# A minibinder for a bacterial four-helix bundle protein

Target, a bacterial four-helix bundle protein: MEKTEYIFDFERLEVYQKSLEFLLSIYRITRPLPREYQFSLADQLRRAGLSILNNLAEGSGKLSKKEKAQFYKTSLNSARECVPMLTVLVREKQIVEGTHQTMREEVVHIANMLGRLIAALE

Starting binder: MSLEELLAEHLKQILETFEKKAKKYKGKKPKELKEEKKELQKMFKKMLKEEGFEEAAKKIFNS

The predicted pose of the binder on its target:
Amino acid sequence: MEKTEYIFDFERLEVYQKSLEFLLSIYRITRPLPREYQFSLADQLRRAGLSILNNLAEGSGKLSKKEKAQFYKTSLNSARECVPMLTVLVREKQIVEGTHQTMREEVVHIANMLGRLIAALE
Amino acid sequence: MSLEELLAEHLKQILETFEKKAKKYKGKKPKELKEEKKELQKMFKKMLKEEGFEEAAKKIFNS
Repeated sequence: MEKTEYIFDFERLEVYQKSLEFLLSIYRITRPLPREYQFSLADQLRRAGLSILNNLAEGSGKLSKKEKAQFYKTSLNSARECVPMLTVLVREKQIVEGTHQTMREEVVHIANMLGRLIAALE
Repeated sequence: MSLEELLAEHLKQILETFEKKAKKYKGKKPKELKEEKKELQKMFKKMLKEEGFEEAAKKIFNS
């Protein structure tokens, strides 16, 4: 019985896991970037990645369905913001095409999961 | 602070959100939030170790 209550949050735990995997990928690709990127694009991309997780966490607790959905929508927007930044990195040859493709697929997966969470609340 | 340590600090701050929220609620919600925090902390530590950030994770989460 008590284990069943924890299973109800299983979809959110999976979104957390995939979002952290993506954030670690962001840190991995931005750490070696030339200095001119470190205080601009690299910083922006890292902040967007963190925002995904932060807004997931803000959606926890005794919030209305509308409030939860708003946090998850902000998380989704943060994930989407990463796409053009990753595109700039591959066009500037700072990441290879395979890395860009992998990380773009990670964003799509996160966005799909967030979309399902939002739909369940509306 | 290194980038690894900054990441670990941000993840710790996310976990602290659950403690702040648990203080705001009564009934069963504080227990549920504490359990979610526990699962996330386990996940964060495991994934930081797998990425090679174990020293940063230990410094931040054990301090």

All structures and effects described here are model predictions, and none has been tested by experiment.

## The binder's second helix

Round 1 made the binder swaps Lys29→Phe/Glu35→Gln/Leu40→Arg. Lys29 had rested on target Gly61 and Leu40 on target Tyr16, while Glu35 had no steady partner. Predicted binding was much weaker, so the starting design remained the parent sequence, the one on which the next swaps were made. Phe29 only grazed target Leu63. Arg40 still met Tyr16 but lay near target Arg12, and repulsion between the two may have contributed.

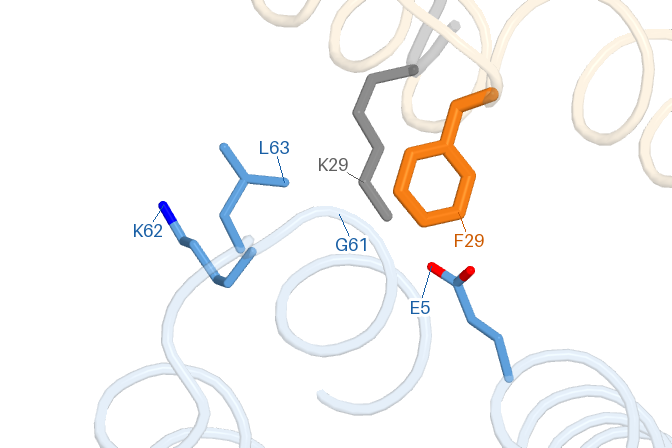
Lys29→Phe near target Gly61, Lys62 and Leu63, with the old side chain gray, the new one orange and target residues blue. The close-ups each come from a single predicted structure, whose polar contacts are dashed; only those that persist from model to model count as bonds in the text.

Round 2 tried Leu6→Glu/Glu36→Met/Met43→Leu. Leu6 had no lasting target contact. Glu36 had formed a salt bridge with target Arg12 and hydrogen bonds with Tyr16 and Ser60, though close to the like-charged Asp9, and Met43 had covered target Leu13, Tyr16 and Gln17. Predicted affinity was essentially unchanged, and the parent sequence was kept. Met36 found target Phe8, Leu43 retained Tyr16 and Gln17, and Glu6 brushed Tyr27. The polar bonds of Glu36 thus seemed dispensable.

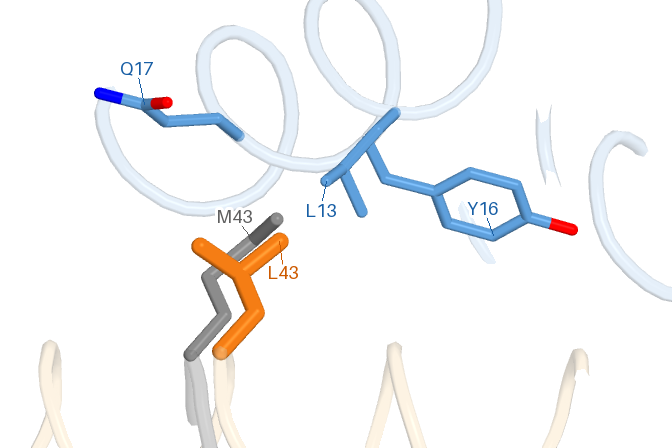
Met43→Leu beside target Leu13, Tyr16 and Gln17.

In round 3 the swaps were Glu35→Lys/Met43→Lys/Glu51→Met. Glu35 had been free of the target, Met43 had lain over target Leu13, Tyr16 and Gln17, and Glu51 had touched Leu24 while pairing with Arg28. The variant underperformed badly in silico and was dropped. It could not be placed reliably on the target; a charge at the largely nonpolar site of position 43 is one possible cause.

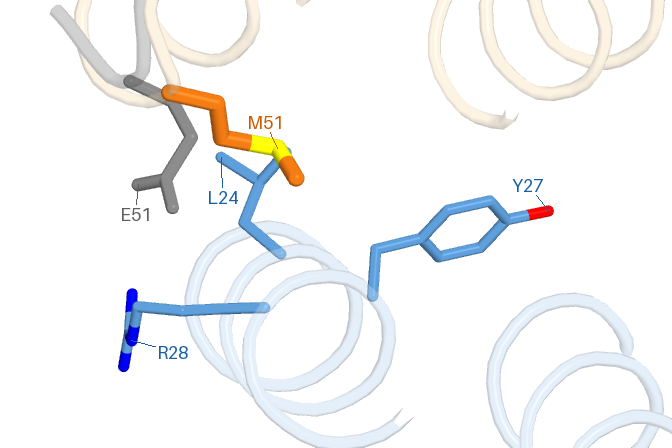
Glu51→Met, overlaid on the parent's pose, with target Leu24, Tyr27 and Arg28.

## Around target Glu58, Gly61 and Leu20

Round 4 introduced Lys21→Arg/Lys31→Ala/Leu48→Tyr. Lys21 had made a salt bridge with target Glu58, Lys31 had no regular partner, and Leu48 had skimmed target Leu24. The combination was predicted to be severely damaging and was discarded. No dependable complex emerged, so the contacts offer no explanation.

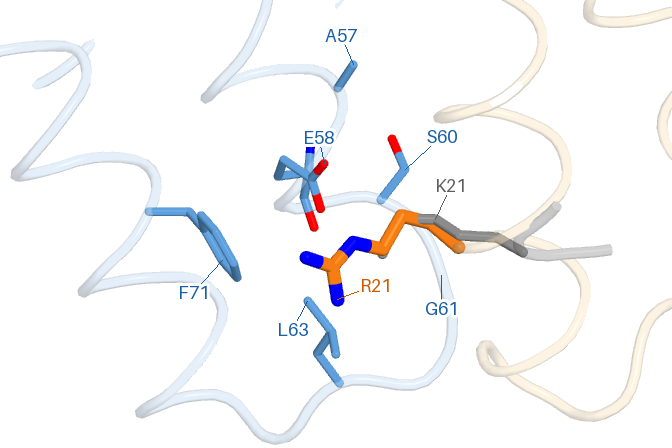
Lys21→Arg, overlaid on the parent's pose, near target Ala57, Glu58 and Gly61.

Round 5 combined Lys29→Phe/Glu36→Leu/Met47→Lys. Lys29 had touched target Gly61, Glu36 had bonded to Arg12, Tyr16 and Ser60, and Met47 had spanned Gln17, Leu20, Glu21 and Leu24. Predicted affinity increased, and this became the parent sequence. Phe29 now lay across the target's Gly61, Lys62 and Leu63, while Leu36 made only light contacts. Lys47 kept Leu20 and gained a salt bridge with target Glu21, a natural fit for a hydrocarbon stem with a charged tip. Any of the three may have helped, and round 1 had shown that Phe29 alone did not guarantee a gain.

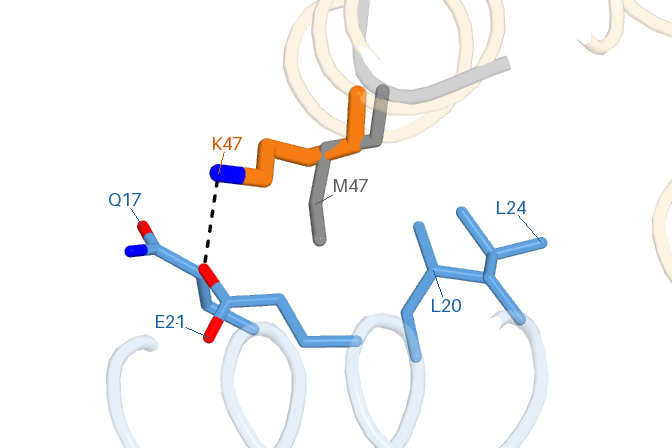
Met47→Lys among target Gln17, Leu20, Glu21 and Leu24.

Round 6 tested Phe29→Thr/Leu40→Lys/Glu51→Asp. Phe29 had covered the target's Gly61 to Leu63, Leu40 had met Tyr16, and Glu51 had engaged Leu24 and Arg28. Predicted binding was far weaker, and the swaps were rejected. The binder's placement was uncertain. Plausible causes included the lost ring at position 29 and, as in round 1, a positive charge at position 40.

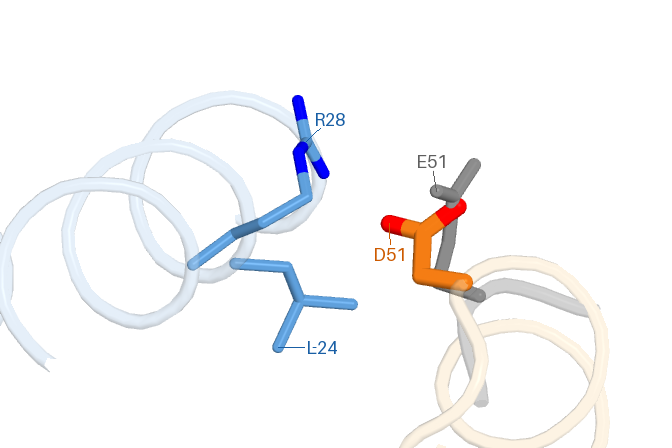
Glu51→Asp beside target Leu24 and Arg28.

Next, round 7 made Ile14→Thr/Tyr25→Arg/Phe44→Arg. Ile14 had sat against target Leu53 and Asn54, and Phe44 against Leu20; Tyr25 had touched Leu63 and hydrogen-bonded to the Gly61 backbone. Predicted affinity decreased sharply, leaving the parent sequence in place. No trustworthy arrangement was found, probably because polar or charged groups had replaced side chains that covered target leucines.

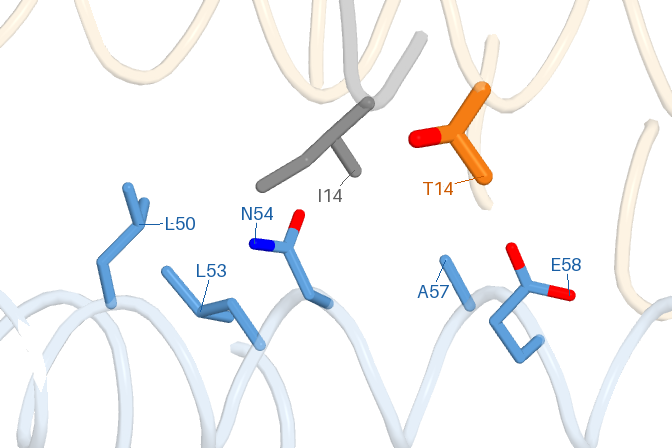
Ile14→Thr, overlaid on the parent's pose, near target Leu50, Leu53 and Asn54.

## Near target Gln17, Arg46 and Leu50

Round 8 brought Leu6→Glu/Met43→Leu/Lys59→Leu. Met43 had contacted target Tyr16 and Gln17, and the other two had no steady partners. The variant outperformed the parent sequence in silico and replaced it. Leu43 held the same contacts, Glu6 lightly touched target Tyr27 and Arg46, and Leu59 stayed off the target. These contacts explain little. The first two swaps had appeared in the neutral round 2, so the difference might lie in Leu59 or in the residues at positions 29, 36 and 47.

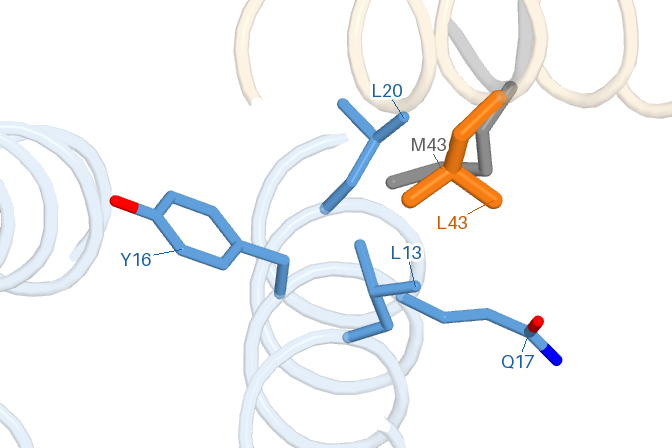
Met43→Leu with target Leu13, Tyr16, Gln17 and Leu20.

Round 9 examined His10→Gly/Lys31→Glu/Glu39→Ala. His10 had leaned on target Leu50 and Glu39 on Leu13, while Lys31 had no stable contact. The set was predicted to be tolerated, without a gain, and was not adopted. Gly10 scarcely reached Leu50, and Ala39 let go of Leu13. Meanwhile binder Glu6 paired with target Arg46, Leu7 reached target Leu24 and Thr17 reached target Ala57, perhaps offsetting the losses.

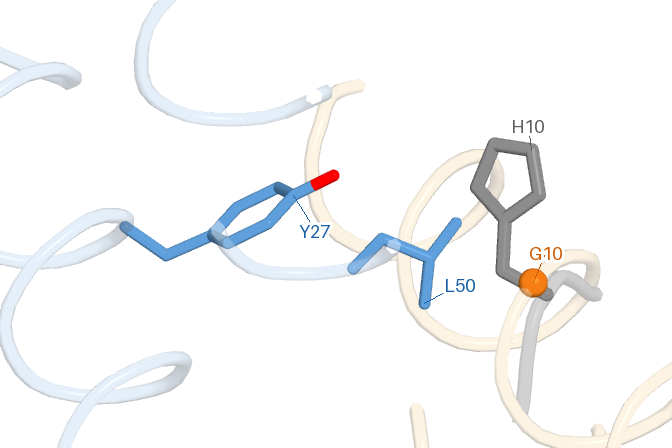
His10→Gly near target Tyr27 and Leu50.

Round 10 applied His10→Gly/Gln13→Gly/Glu51→Asn. His10 had met target Leu50, Gln13 had no steady partner, and Glu51 had touched Leu24 and held Arg28 by a salt bridge and a backbone hydrogen bond. Predicted binding stayed about level, so the parent sequence stood. Asn51 kept only Leu24, and the extra contacts of round 9 reappeared. Neither the His10 ring nor the Arg28 salt bridge appeared essential.

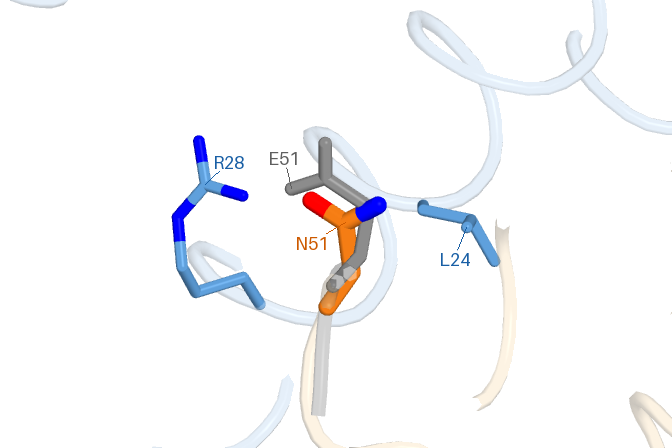
Glu51→Asn beside target Leu24 and Arg28.

## Target Tyr27 and its neighbors

The swaps of round 11 were Leu7→Val/Ile14→Met/Phe53→Leu. Leu7 had nestled against target Leu23 and Tyr27, Ile14 against Leu53 and Asn54, and Phe53 against Leu24 and Tyr27. The variant fell far behind in silico and was set aside. It had no well-defined binding position. All three replacements were hydrophobic, suggesting that shape mattered at one or more of these sites.

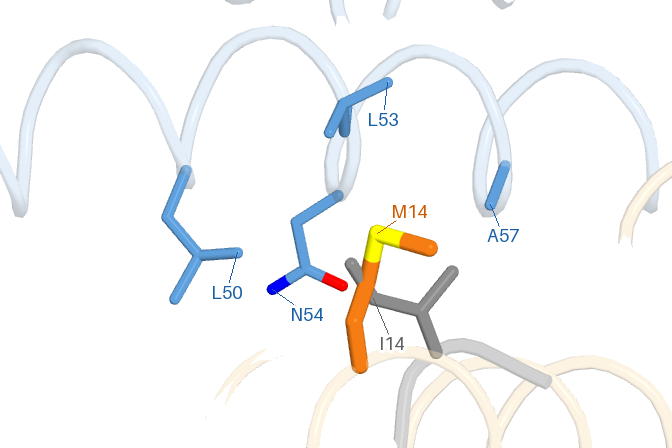
Ile14→Met with target Leu50, Leu53, Asn54 and Ala57.

Round 12 made Glu4→Trp/Glu51→Trp/Phe53→Glu. Glu4 had paired with target Arg31, Glu51 had engaged Leu24 and Arg28, and Phe53 had covered Leu24 and Tyr27. Predicted affinity decreased steeply, and nothing was carried forward. Both tryptophans met target Leu24 and Arg28, Trp4 also reached Tyr27, and Glu53 took over the salt bridge with Arg31. Farther away, binder Phe29 lost target Lys62 and Leu33 lost Gly61. The new bulk may have shifted the whole binder.

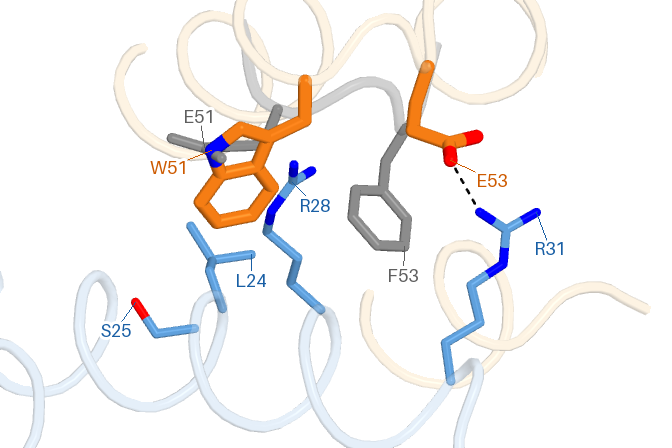
Glu51→Trp/Phe53→Glu near target Leu24, Arg28 and Arg31, with the old binder overlaid on the new pose.

## Target Ala57 to Leu63

Round 13 tried His10→Glu/Phe18→Arg/Leu33→Phe at positions that had touched target Leu50, Ala57 and Gly61, respectively. These swaps were predicted to be highly damaging and were not kept. Glu10 and Arg18 retained their partners, and Arg18 added a salt bridge with target Glu58. However, Phe33 left the target, and binder Lys21, Tyr25 and Phe29 all lost their hold on Gly61. The new ion pair apparently could not pay for that loosening.

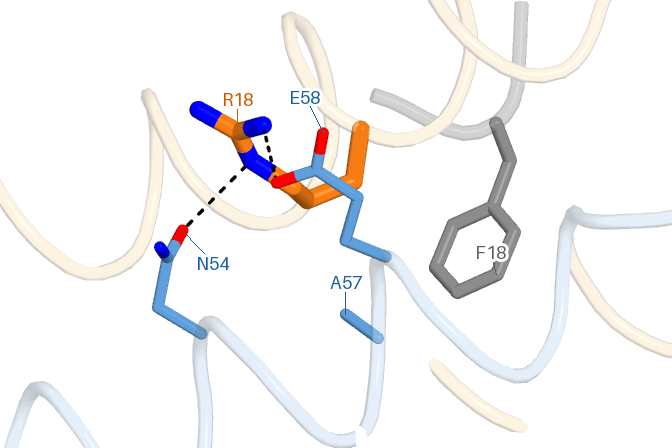
Phe18→Arg near target Asn54, Ala57 and Glu58, with the old binder overlaid on the new pose.

In round 14 came Phe29→Tyr/Leu33→Tyr/Leu48→Met. Phe29 had spanned target Gly61 to Leu63, Leu33 had touched Gly61, and Leu48 had rested on Leu24. Predicted binding was much weaker, and the parent sequence was retained. Tyr29 kept only Leu63, Tyr33 had no steady contact, and Met48 merely brushed Leu24. Binder Phe18 reached target Ser60 and Gly61, but Lys21 lost its salt bridge with target Glu58. Together with round 13, this hinted that a ring at position 33 fitted poorly.

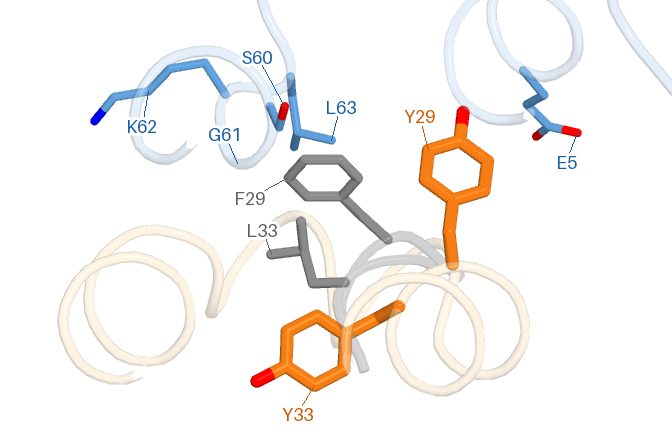
Phe29→Tyr/Leu33→Tyr near target Ser60, Gly61, Lys62 and Leu63.

## The two ends of the interface

Round 15 introduced Leu7→Ile/Glu51→Lys/Phe53→Ile. Leu7 had contacted target Leu23 and Tyr27, Glu51 Leu24 and Arg28, and Phe53 Leu24 and Tyr27. The variant underperformed by a wide margin in silico and was abandoned. Its position on the target was unresolved. Isoleucine branches close to the backbone and may have fitted poorly, while Lys51 could have been repelled by target Arg28.

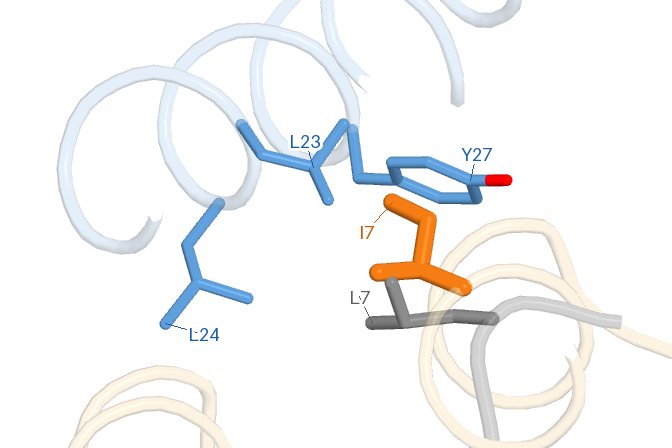
Leu7→Ile, overlaid on the parent's pose, with target Leu23, Leu24 and Tyr27.

Round 16 tested Leu3→Ile/Phe29→Asp/Leu48→Phe. Leu3 had touched target Tyr27, Arg31 and Arg46, Phe29 the Gly61 to Leu63 stretch, and Leu48 target Leu24. Predicted affinity decreased greatly, so the parent sequence stayed. Ile3 kept only Tyr27, Asp29 disengaged, and Phe48 hardly met Leu24. Binder Tyr25 and Leu33 also lost Gly61. Thinner packing at both ends was the likely cost.

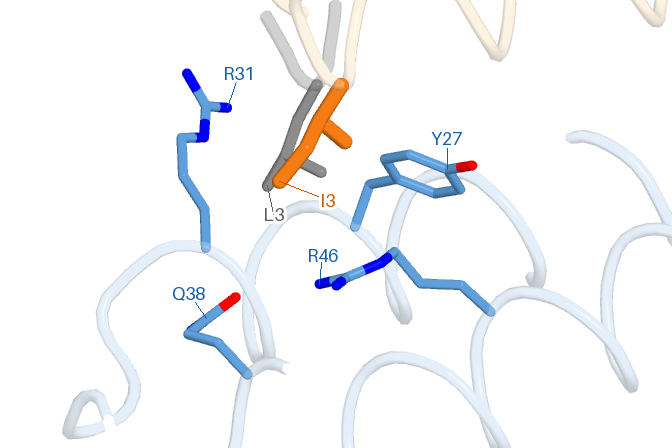
Leu3→Ile near target Tyr27, Arg31 and Arg46.

Round 17 combined Phe29→Trp/Glu39→Val/Leu40→Met. The old residues had met the target's Gly61 to Leu63, Leu13 and Tyr16, respectively. Predicted binding was weaker, though less drastically than in round 16, and the swaps were dropped. Met40 preserved the Tyr16 contact, and Val39 grazed Leu13. Trp29 touched target Tyr6 and Leu63 but no longer Gly61 or Lys62, so its larger ring may have matched that surface less well.

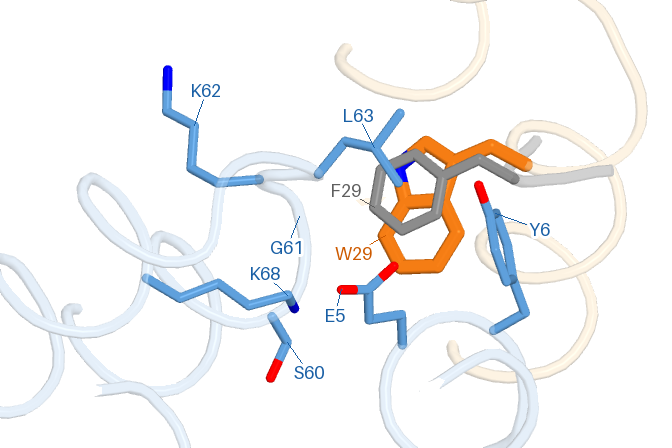
Phe29→Trp near target Tyr6, Gly61, Lys62 and Leu63.

Round 18 made Glu4→Arg/Glu6→Arg/Leu7→Val. Glu4 had paired with target Arg31, Glu6 had lightly touched Tyr27 and Arg46, and Leu7 had sat against Leu23 and Tyr27. The set was predicted to be very damaging and was rejected. No credible complex was obtained. The new arginines would probably have faced the target's own, and valine would have had less reach than leucine.

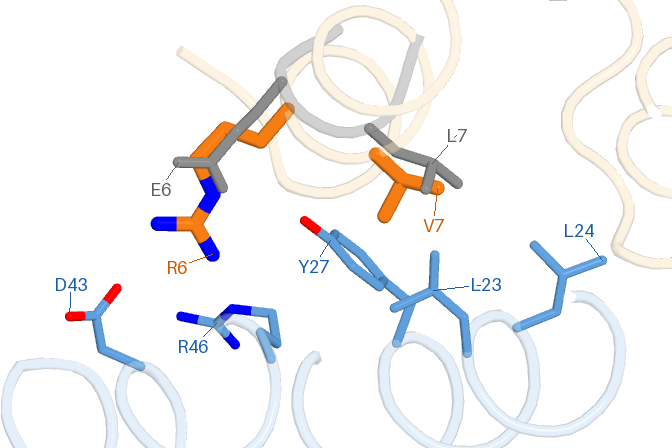
Leu7→Val/Glu6→Arg, overlaid on the parent's pose, near target Leu23, Tyr27 and Arg46.

## What the target wants from a binder

The best design came from round 8. It carried Leu6→Glu/Lys29→Phe/Glu36→Leu/Met43→Leu/Met47→Lys/Lys59→Leu, had a confidently modelled interface, and outperformed the start in silico.

Final binder: MSLEEELAEHLKQILETFEKKAKKYKGKFPKELKELKKELQKLFKKKLKEEGFEEAAKLIFNS

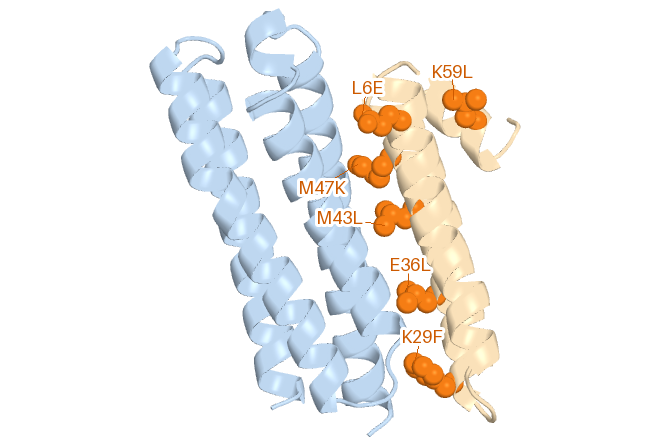
The final complex, with the target pale blue, the binder pale orange and side chains that differ from the start as orange spheres.

Because swaps always came in groups, the preferences at single positions were inferences. The predictions favored closely fitted hydrophobic side chains along the target's helices: binder Leu3, Leu7 and Phe53 around target Tyr27; Leu11 and Phe44 on target Leu20; Ile14 on target Leu53; Phe18 on target Ala57; Leu40 and Leu43 on target Tyr16; and Leu48 on target Leu24. At the target's Gly61 to Leu63, they favored phenylalanine at binder position 29, supported by Tyr25 and Leu33.

The favored charges complemented the target, with binder Glu4 facing Arg31, Lys21 facing Glu58 and Lys47 facing Glu21. Binder positions 10, 36 and 39 looked more forgiving, and position 51 accepted asparagine.

The predictions argued against positive charges near the target's arginines, charges on its nonpolar patches, rings at binder position 33, and even modest changes of shape at positions 7, 14 and 53. New salt bridges did not rescue predicted affinity when the packing around target Gly61 was lost.